# Tuning a minibinder against a bacterial ParB/Spo0J domain

The target, a bacterial ParB/Spo0J HTH domain-containing protein: MANFIRLLELPLEIQEAVASGEIPYTQARTLLALDTPRAQLKLFKKIVRDKLTVRDTEEKVGGKKQTVKVGKDPNLAAREDELRTALGTKVEIKKRANGGQIIIEYYSDEELDGLIERLS

The starting binder, 91 residues long: SDEELERELEEMERILRRRGLDFPIEAHDRARRRPGRSRREALRRAFRRFARRNSDEFEELADDPEGQEILIALLRIYIKLLRRAANDDSD

Structure prediction before any mutation:
């Protein structure tokens, strides 16, 4: 699992805190369990204010469910929105029993070439 | 200072190359920005693409404490580059 790449999806304020040592990498990683940037920032500010530990943070993100992303994804709408923002096009995620599909609409060969460069 | 940041970049590029990674920051700096996109945003997109292309290598680094230290140092340099790019855009 590429935790570093997922960490880049966090709000920049949180990435800056990891880079400066204000919070440890492992604590920033627990924020990835939250499904919206708003929730991530809210807990981040609480961590800094109250000096929460990694263990405290795991409990607050709903520690009885730290699911691996494979096979279960209750936050598809948030991920669609992230992809739409990152790619600048219409994106739909369809979940299936054996995985899923990401459907990206493009309206020109030039747009497709740009998408390929972004994804490659 | 800019000189210190360039030295940090050179050292990080050397470290990453030994791990099979080539951070193309110099190619990004020479690349023409798209109209309406800041230098900061262009850098952000380039770094995300670099990380995505090398996701297996980053996963290996993230699995051990020494590798995690390298990733944190890389993130620190990236944030400094973003701050420099933001300053250049405001000029």
């Amino acid at each position: 699992m590429a935790n570093f790449i997922r960490l880049l999806e966090l709000p920049l304020e949180i990435q800056e805190a990891v880079a400066s040592g204000e919070i440890p990498y492992t604590q920033a990683r627990t924020l990835l369990a939250l499904d919206t940037p708003r929730a991530q920032l809210k807990l981040f500010k609480k961590i800094v204010r109250d000096k929460l530990t990694v263990r405290d943070t795991e409990e607050k993100v709903g520690g009885k469910k730290q699911t691996v992303k494979v096979g279960k994804d209750p936050n598809l709408a948030a991920r669609e929105d992230e992809l739409r923002t990152a790619l600048g096009t219409k994106v739909e995620i369809k979940k299936r029993a054996n995985g899923g599909q990401i459907i990206i609409e493009y309206y020109s060969d030039e747009e497709l070439d740009g998408l390929i460069e972004r994804l490659s | 200072s800019d000189e210190e940041l360039e030295r940090e970049l050179e050292e990080m590029e050397r470290i990453l190359r030994r791990r099979g990674l080539d951070f193309p920051i110099e190619a990004h700096d020479r690349a023409r920005r798209r109209p309406g996109r800041s230098r900061r945003e262009a850098l952000r997109r380039a770094f995300r693409r670099f990380a995505r292309r090398n996701s297996d290598e980053f996963e290996e680094l993230a699995d051990d404490p020494e590798g995690q230290e390298i990733l944190i140092a890389l993130l620190r340099i990236y944030i400094k580059l973003l701050r420099r790019a933001a300053n250049d855009d405001s000029d």

The site covered the target's N-terminus and the helices after it, where hydrophobic F4, I5, L8, V18 and A19 lay among E9, Q15, E16, Y25 and R29. The binder faced it with helices 3 and 4. All structures and binding outcomes here were computed, not measured.

## 1. Positions 34 and 59

The first mutant changed R to P at position 34, a loop residue without steady target contact, and E to M at position 59, which had hydrogen-bonded to the backbone of target M1. Predicted association deteriorated, and the mutant was dropped. No reliable pose emerged. Methionine cannot replace a carboxylate's hydrogen bonding, but the proline may also have mattered.

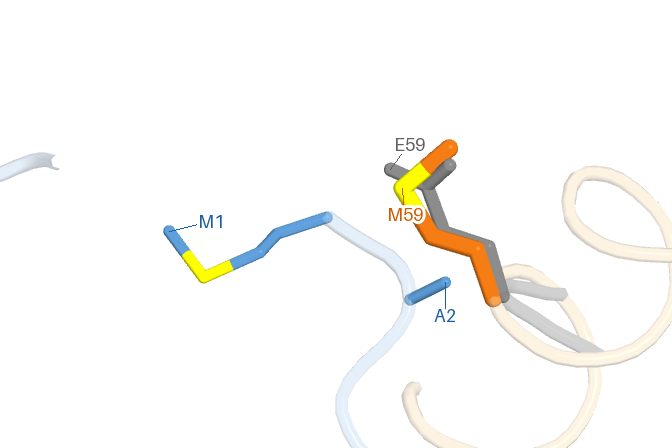
E to M at position 59, overlaid on the earlier pose near target M1 and A2, with the old side chain gray, the new one orange and target residues blue. Throughout, dashed lines are the polar contacts of just the one model drawn; the description keeps to bonds found in a majority of the models.

## 2. Positions 49 and 52

Next came R to N at position 49, off the interface, and R to Q at position 52, which had grazed target I5. Predicted binding stayed level, so the starting design remained the current lead. Q52 rested against I5 while binder F47 lost target F4, possibly an even trade.

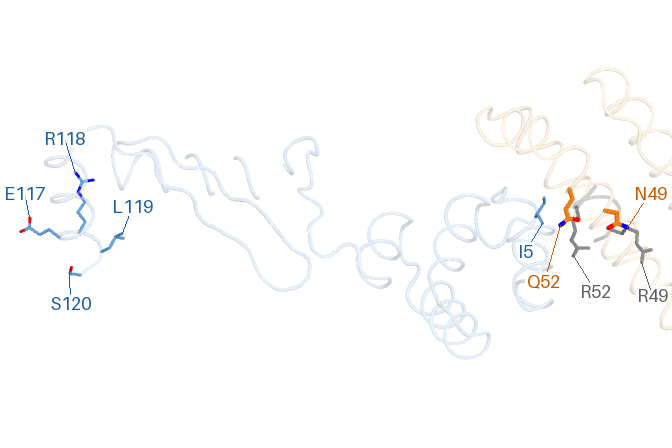
R to N at position 49 and R to Q at position 52, with target I5 and E117 to S120.

## 3. Positions 72 and 79

Helix 4 received I to V at position 72, previously against target Y25, and I to L at position 79, previously against target E16. The pair was predicted to be beneficial and was carried forward. V72 met target V18 and A19, L79 added Q15, and binder L71 reached Y25. Together, the reshaped side chains may have seated the helix more snugly.

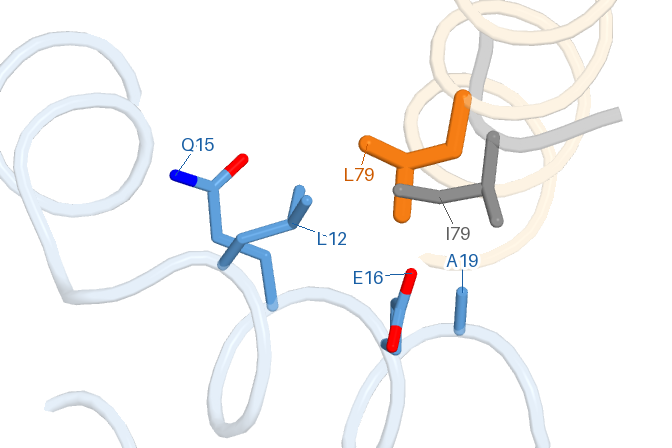
I to L at position 79, with target L12, Q15, E16 and A19.

## 4. Positions 55 and 64

Consider S to A at position 55, which had brushed target A2, with D to M at position 64, a loop residue without lasting contact. Modelled binding hardly changed, and neither was kept. A55 only skimmed target A2 and I5, suggesting the serine hydroxyl had contributed little.

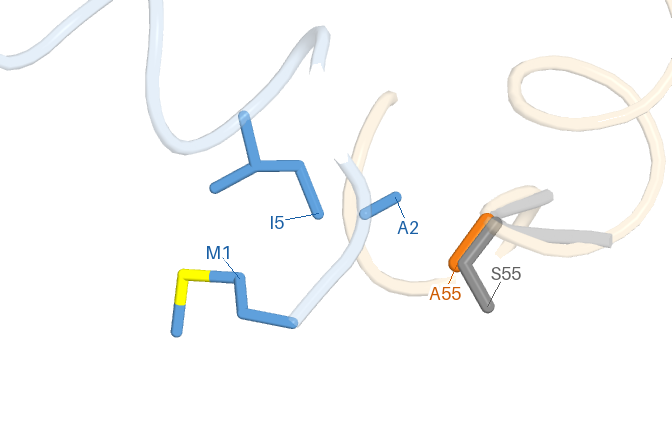
S to A at position 55, with target M1, A2 and I5.

## 5. Position 79

This mutant changed L to Y at position 79, where leucine had lain against target Q15 and E16. Predicted association deteriorated sharply, and the current lead stood. No dependable pose was found; the rigid ring probably fitted poorly where leucine had sat.

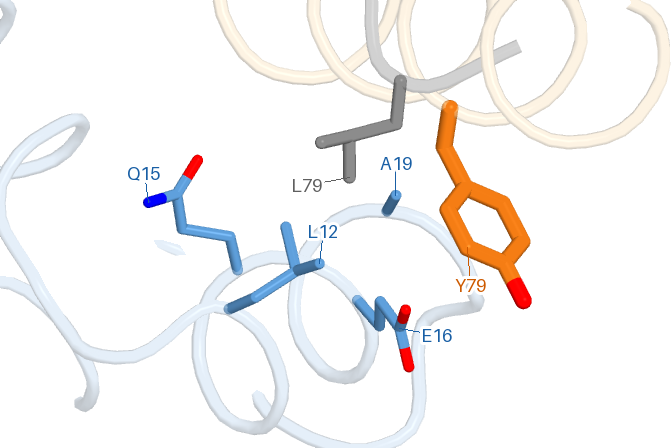
L to Y at position 79, with target L12, Q15, E16 and A19.

## 6. Positions 47, 58 and 62

Helix 3 took F to M at position 47, F to L at position 58 and A to G at position 62. Both phenylalanines had touched target F4, F47 had also met L8, and the alanine had touched Y25. Predicted binding rose, making this the current lead.

M47 kept L8 and L58 kept F4. The G62 backbone hydrogen-bonded to target R29, and binder E59 gained a hydrogen bond to target N3. Smaller side chains may have allowed a closer approach, though no single substitution could be credited.

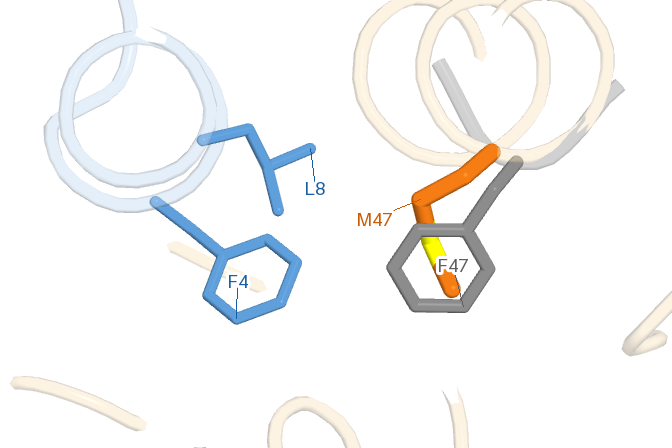
F to M at position 47, with target F4 and L8.

## 7. Position 13

E to A at position 13 altered a helix 1 residue with no steady target contact. It was predicted to be neutral and was not kept. The alanine also stayed clear of the target, which likely explained the result.

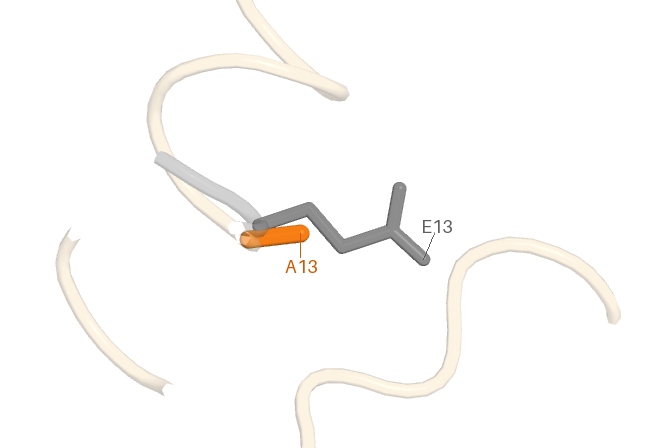
E to A at position 13, with no target residue close enough to show.

## 8. Positions 71 and 78

Take L to F at position 71, which had contacted target F4 and Y25, with Y to V at position 78, which had covered target L8. The pair hurt predicted binding badly and was discarded. Both positions kept their partners, but binder L58 lost F4 and E59 lost its hydrogen bonds to target N3. The larger ring may have displaced helix 3, or valine may have covered L8 too thinly.

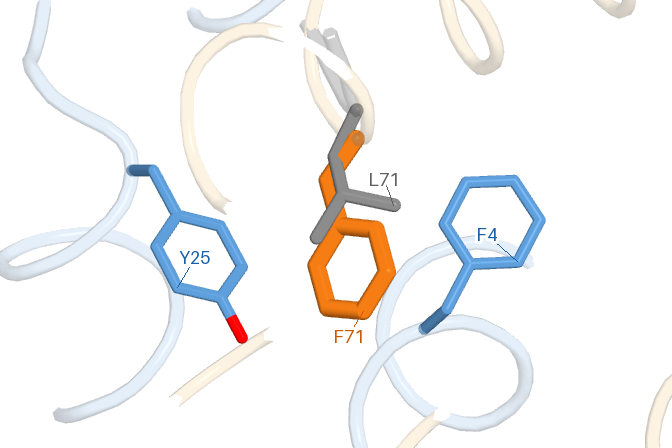
L to F at position 71, with target F4 and Y25.

## 9. Positions 48 and 79

R to M at position 48, lightly touching target I5 and E9, accompanied L to Y at position 79, against Q15 and E16. Modelled association deteriorated steeply, and both were dropped. M48 met target L8 and E9, and Y79 hydrogen-bonded to E16, but binder V72 lost A19 and L75 lost Q15. Tyrosine, already costly alone, probably pushed helix 4 out of place.

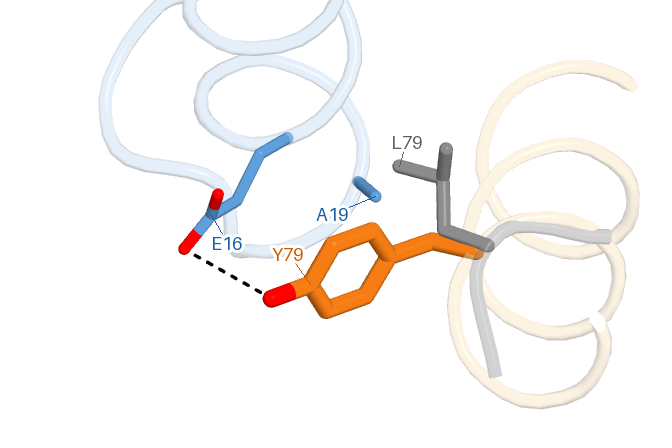
L to Y at position 79, with target E16 and A19 and the old binder overlaid on the new pose.

## 10. Position 59

E to D at position 59 shortened a side chain that had hydrogen-bonded to target N3. Predicted binding rose, and this mutant became the current lead. D59 nestled against target M1, A2 and N3 and hydrogen-bonded to their backbone. The shorter, less flexible carboxylate likely suited the exposed NH groups at the start of the target's helix.

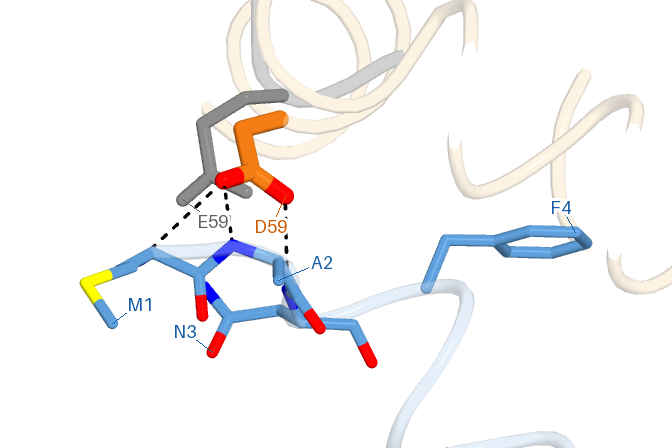
E to D at position 59, with target M1 to F4.

## 11. Positions 21 and 40

L to I at position 21 and R to A at position 40 both lay outside the interface. They were predicted to be neutral and were left behind. Neither gained a contact, and the salt bridge from binder R48 to target E9 disappeared at no evident cost.

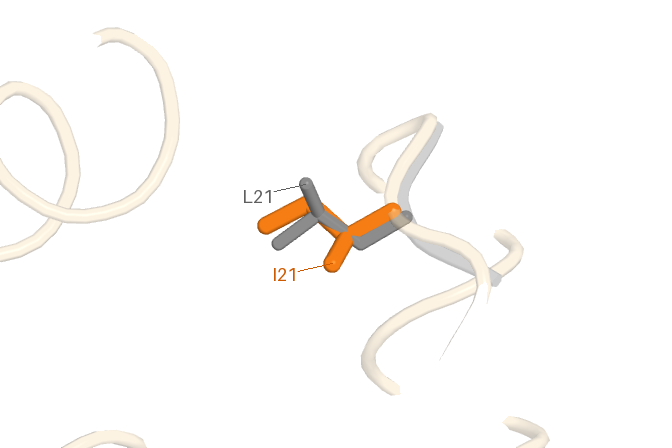
L to I at position 21, with the old binder overlaid on the new pose and no target residue nearby.

## 12. Positions 55, 80 and 89

Now for S to A at position 55, against target A2, plus K to R at position 80 and D to A at position 89, both without steady contacts. Predicted binding barely moved, so the current lead stayed. A55 retained A2. A new salt bridge from binder D63 to target R29 brought no clear benefit, perhaps because water competes for such charges.

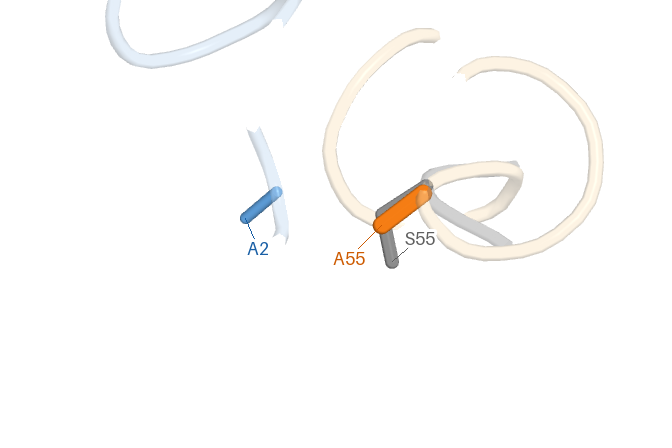
S to A at position 55, with target A2.

## 13. Positions 40 and 55

This mutant paired R to A at position 40, off the interface, with S to A at position 55, against target A2. Modelled association held, and neither was adopted. Alanine again met A2, so either small side chain seemed adequate.

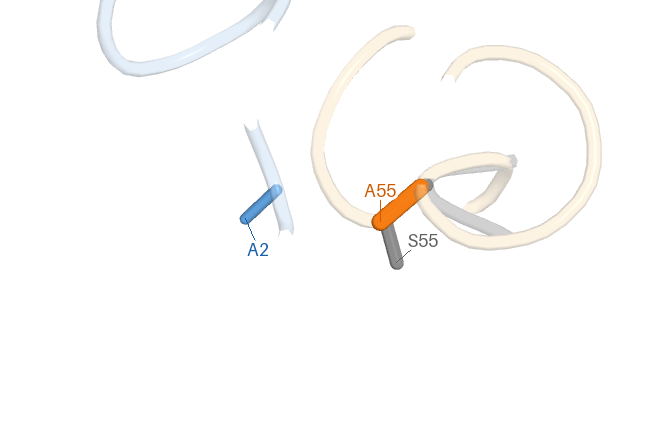
S to A at position 55, with target A2 and the old binder overlaid on the new pose.

## 14. Position 21

L to I at position 21 was tried alone, in a loop lacking steady target contact. Predicted binding stayed level, and leucine was retained. Isoleucine made no lasting contact either, as might be expected from so conservative a swap.

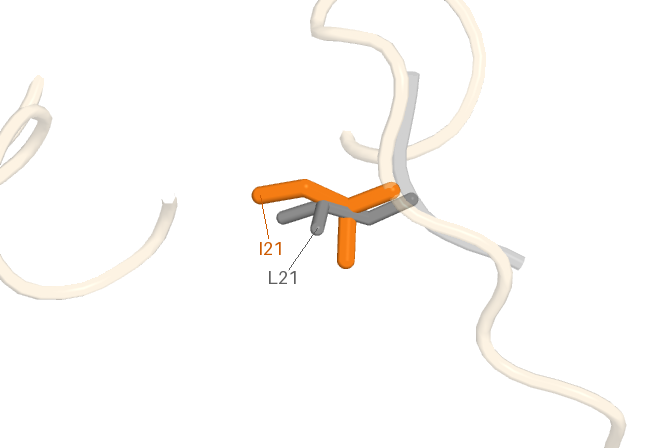
L to I at position 21, with no target residue in range and the old binder overlaid on the new pose.

## 15. Position 51

A to I at position 51 enlarged a residue resting on target I5. It was predicted to be detrimental and was rejected. I51 reached target F4 and L8 too, but binder M47 lost L8, L58 lost F4 and L75 lost L7. The branched side chain probably acted as a wedge, gaining contacts at its neighbors' expense.

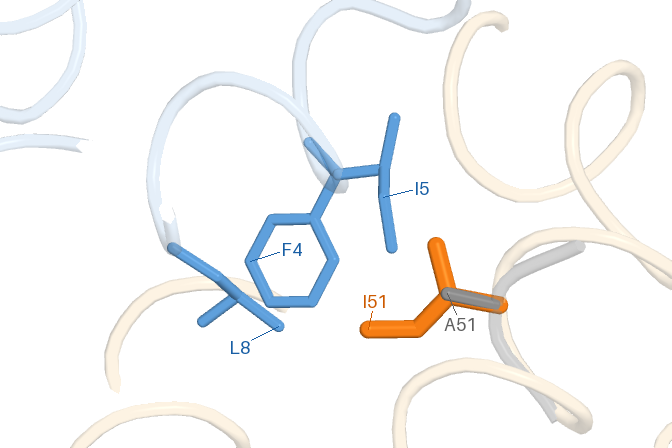
A to I at position 51, with target F4, I5 and L8.

## 16. Position 77

Then there was I to L at position 77, a helix 4 residue without a steady target partner. It left predicted binding about the same and was not kept. Leucine found no partner either, presumably facing away from the site.

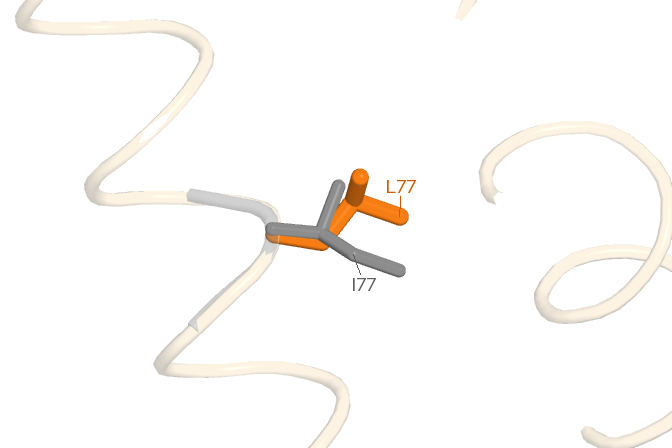
I to L at position 77, with no target residue close enough to show.

## 17. Positions 48, 52 and 59

This mutant combined R to N at position 48, R to F at position 52 and D to H at position 59. The old residues had, respectively, paired with target E9, leaned on I5 and hydrogen-bonded to the N-terminal backbone. Predicted association deteriorated, and the current lead stood.

F52 kept I5, but N48 only grazed I5 and L8, and H59 scarcely reached N3. Losing aspartate's hydrogen bonds was a plausible cause, since the E9 salt bridge had seemed dispensable in mutant 11.

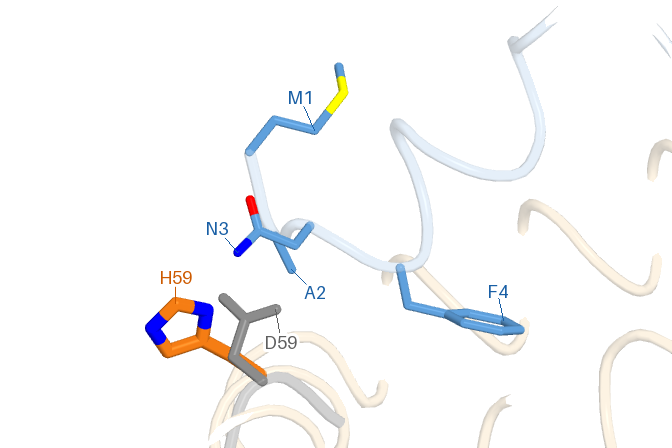
D to H at position 59, with target M1 to F4.

## 18. Positions 51 and 78

A to W at position 51, against target I5, came with Y to N at position 78, against target L8. Predicted binding fell heavily, and both were dropped. W51 spread across F4, I5 and L8, while N78 nearly lost L8 and binder M47 lost it altogether. Crowding at 51 and poorer hydrophobic cover at 78 may both have contributed.

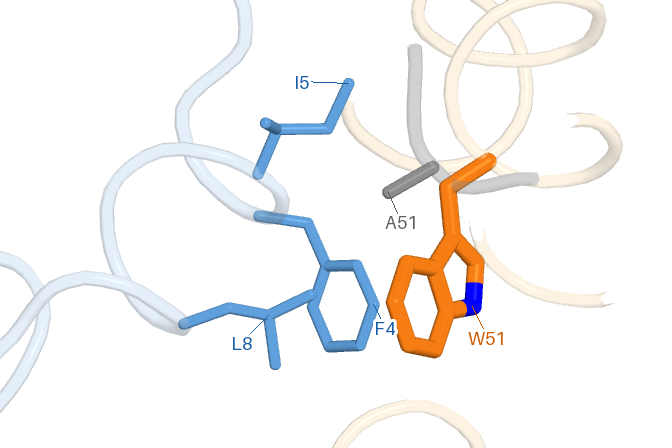
A to W at position 51, with target F4, I5 and L8.

## 19. Positions 63, 71 and 78

D to E at position 63, brushing target R29, joined L to K at position 71, against F4 and Y25, and Y to D at position 78, against L8. The set was predicted to be strongly detrimental and was discarded.

K71 kept its partners and hydrogen-bonded to Y25, but D78 only skimmed L8 and Q15, and both E63 and G62 lost R29. Charges placed beside a hydrophobic patch were probably costly to strip of water.

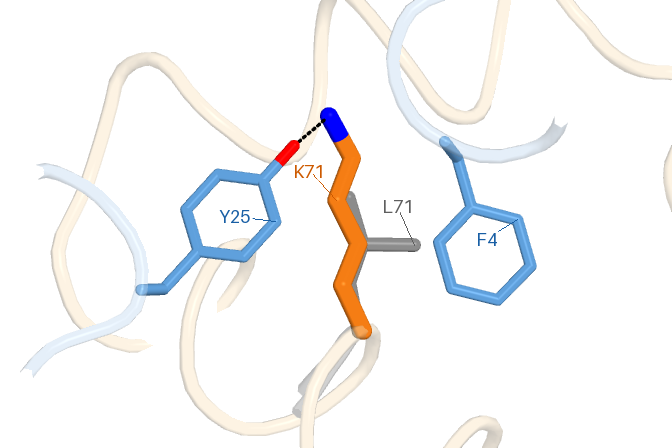
L to K at position 71, with target F4 and Y25 and the old binder overlaid on the new pose.

## What this target wants from a binder

The best design was mutant 10, which also carried the substitutions from mutants 3 and 6. Its predicted binding far exceeded that of the start, with a confidently modelled interface.

Its sequence: SDEELERELEEMERILRRRGLDFPIEAHDRARRRPGRSRREALRRAMRRFARRNSDELDELGDDPEGQEILVALLRIYLKLLRRAANDDSD

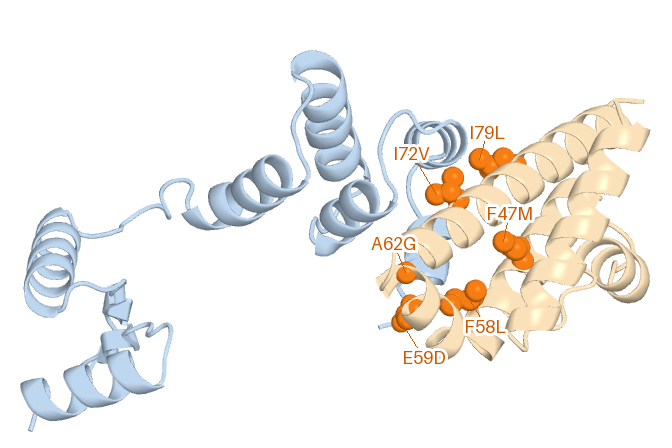
The final complex, with the target pale blue, the binder pale orange and side chains that differ from the start as orange spheres.

The predictions favored moderately sized hydrophobic side chains around target F4 and L8, supplied by binder M47, L58, L71 and L74, with the Y78 ring covering L8. Along target Q15 to A19, they favored the aliphatic V72, L75 and L79. The clearest single gain was aspartate at 59, holding the target's N-terminal backbone. Binder G62 hydrogen-bonded to target R29, and R48 and R83 formed salt bridges with E9 and E16, though none of these was tested alone.

The predictions argued against enlarging A51, placing tyrosine at 79 or giving up the carboxylate at 59. Every mutant replacing L71 or Y78 also fared far worse, always with other substitutions present. Changes away from the interface generally made little difference. Above all, the models favored side chains that fitted without costing their neighbors contact with the target.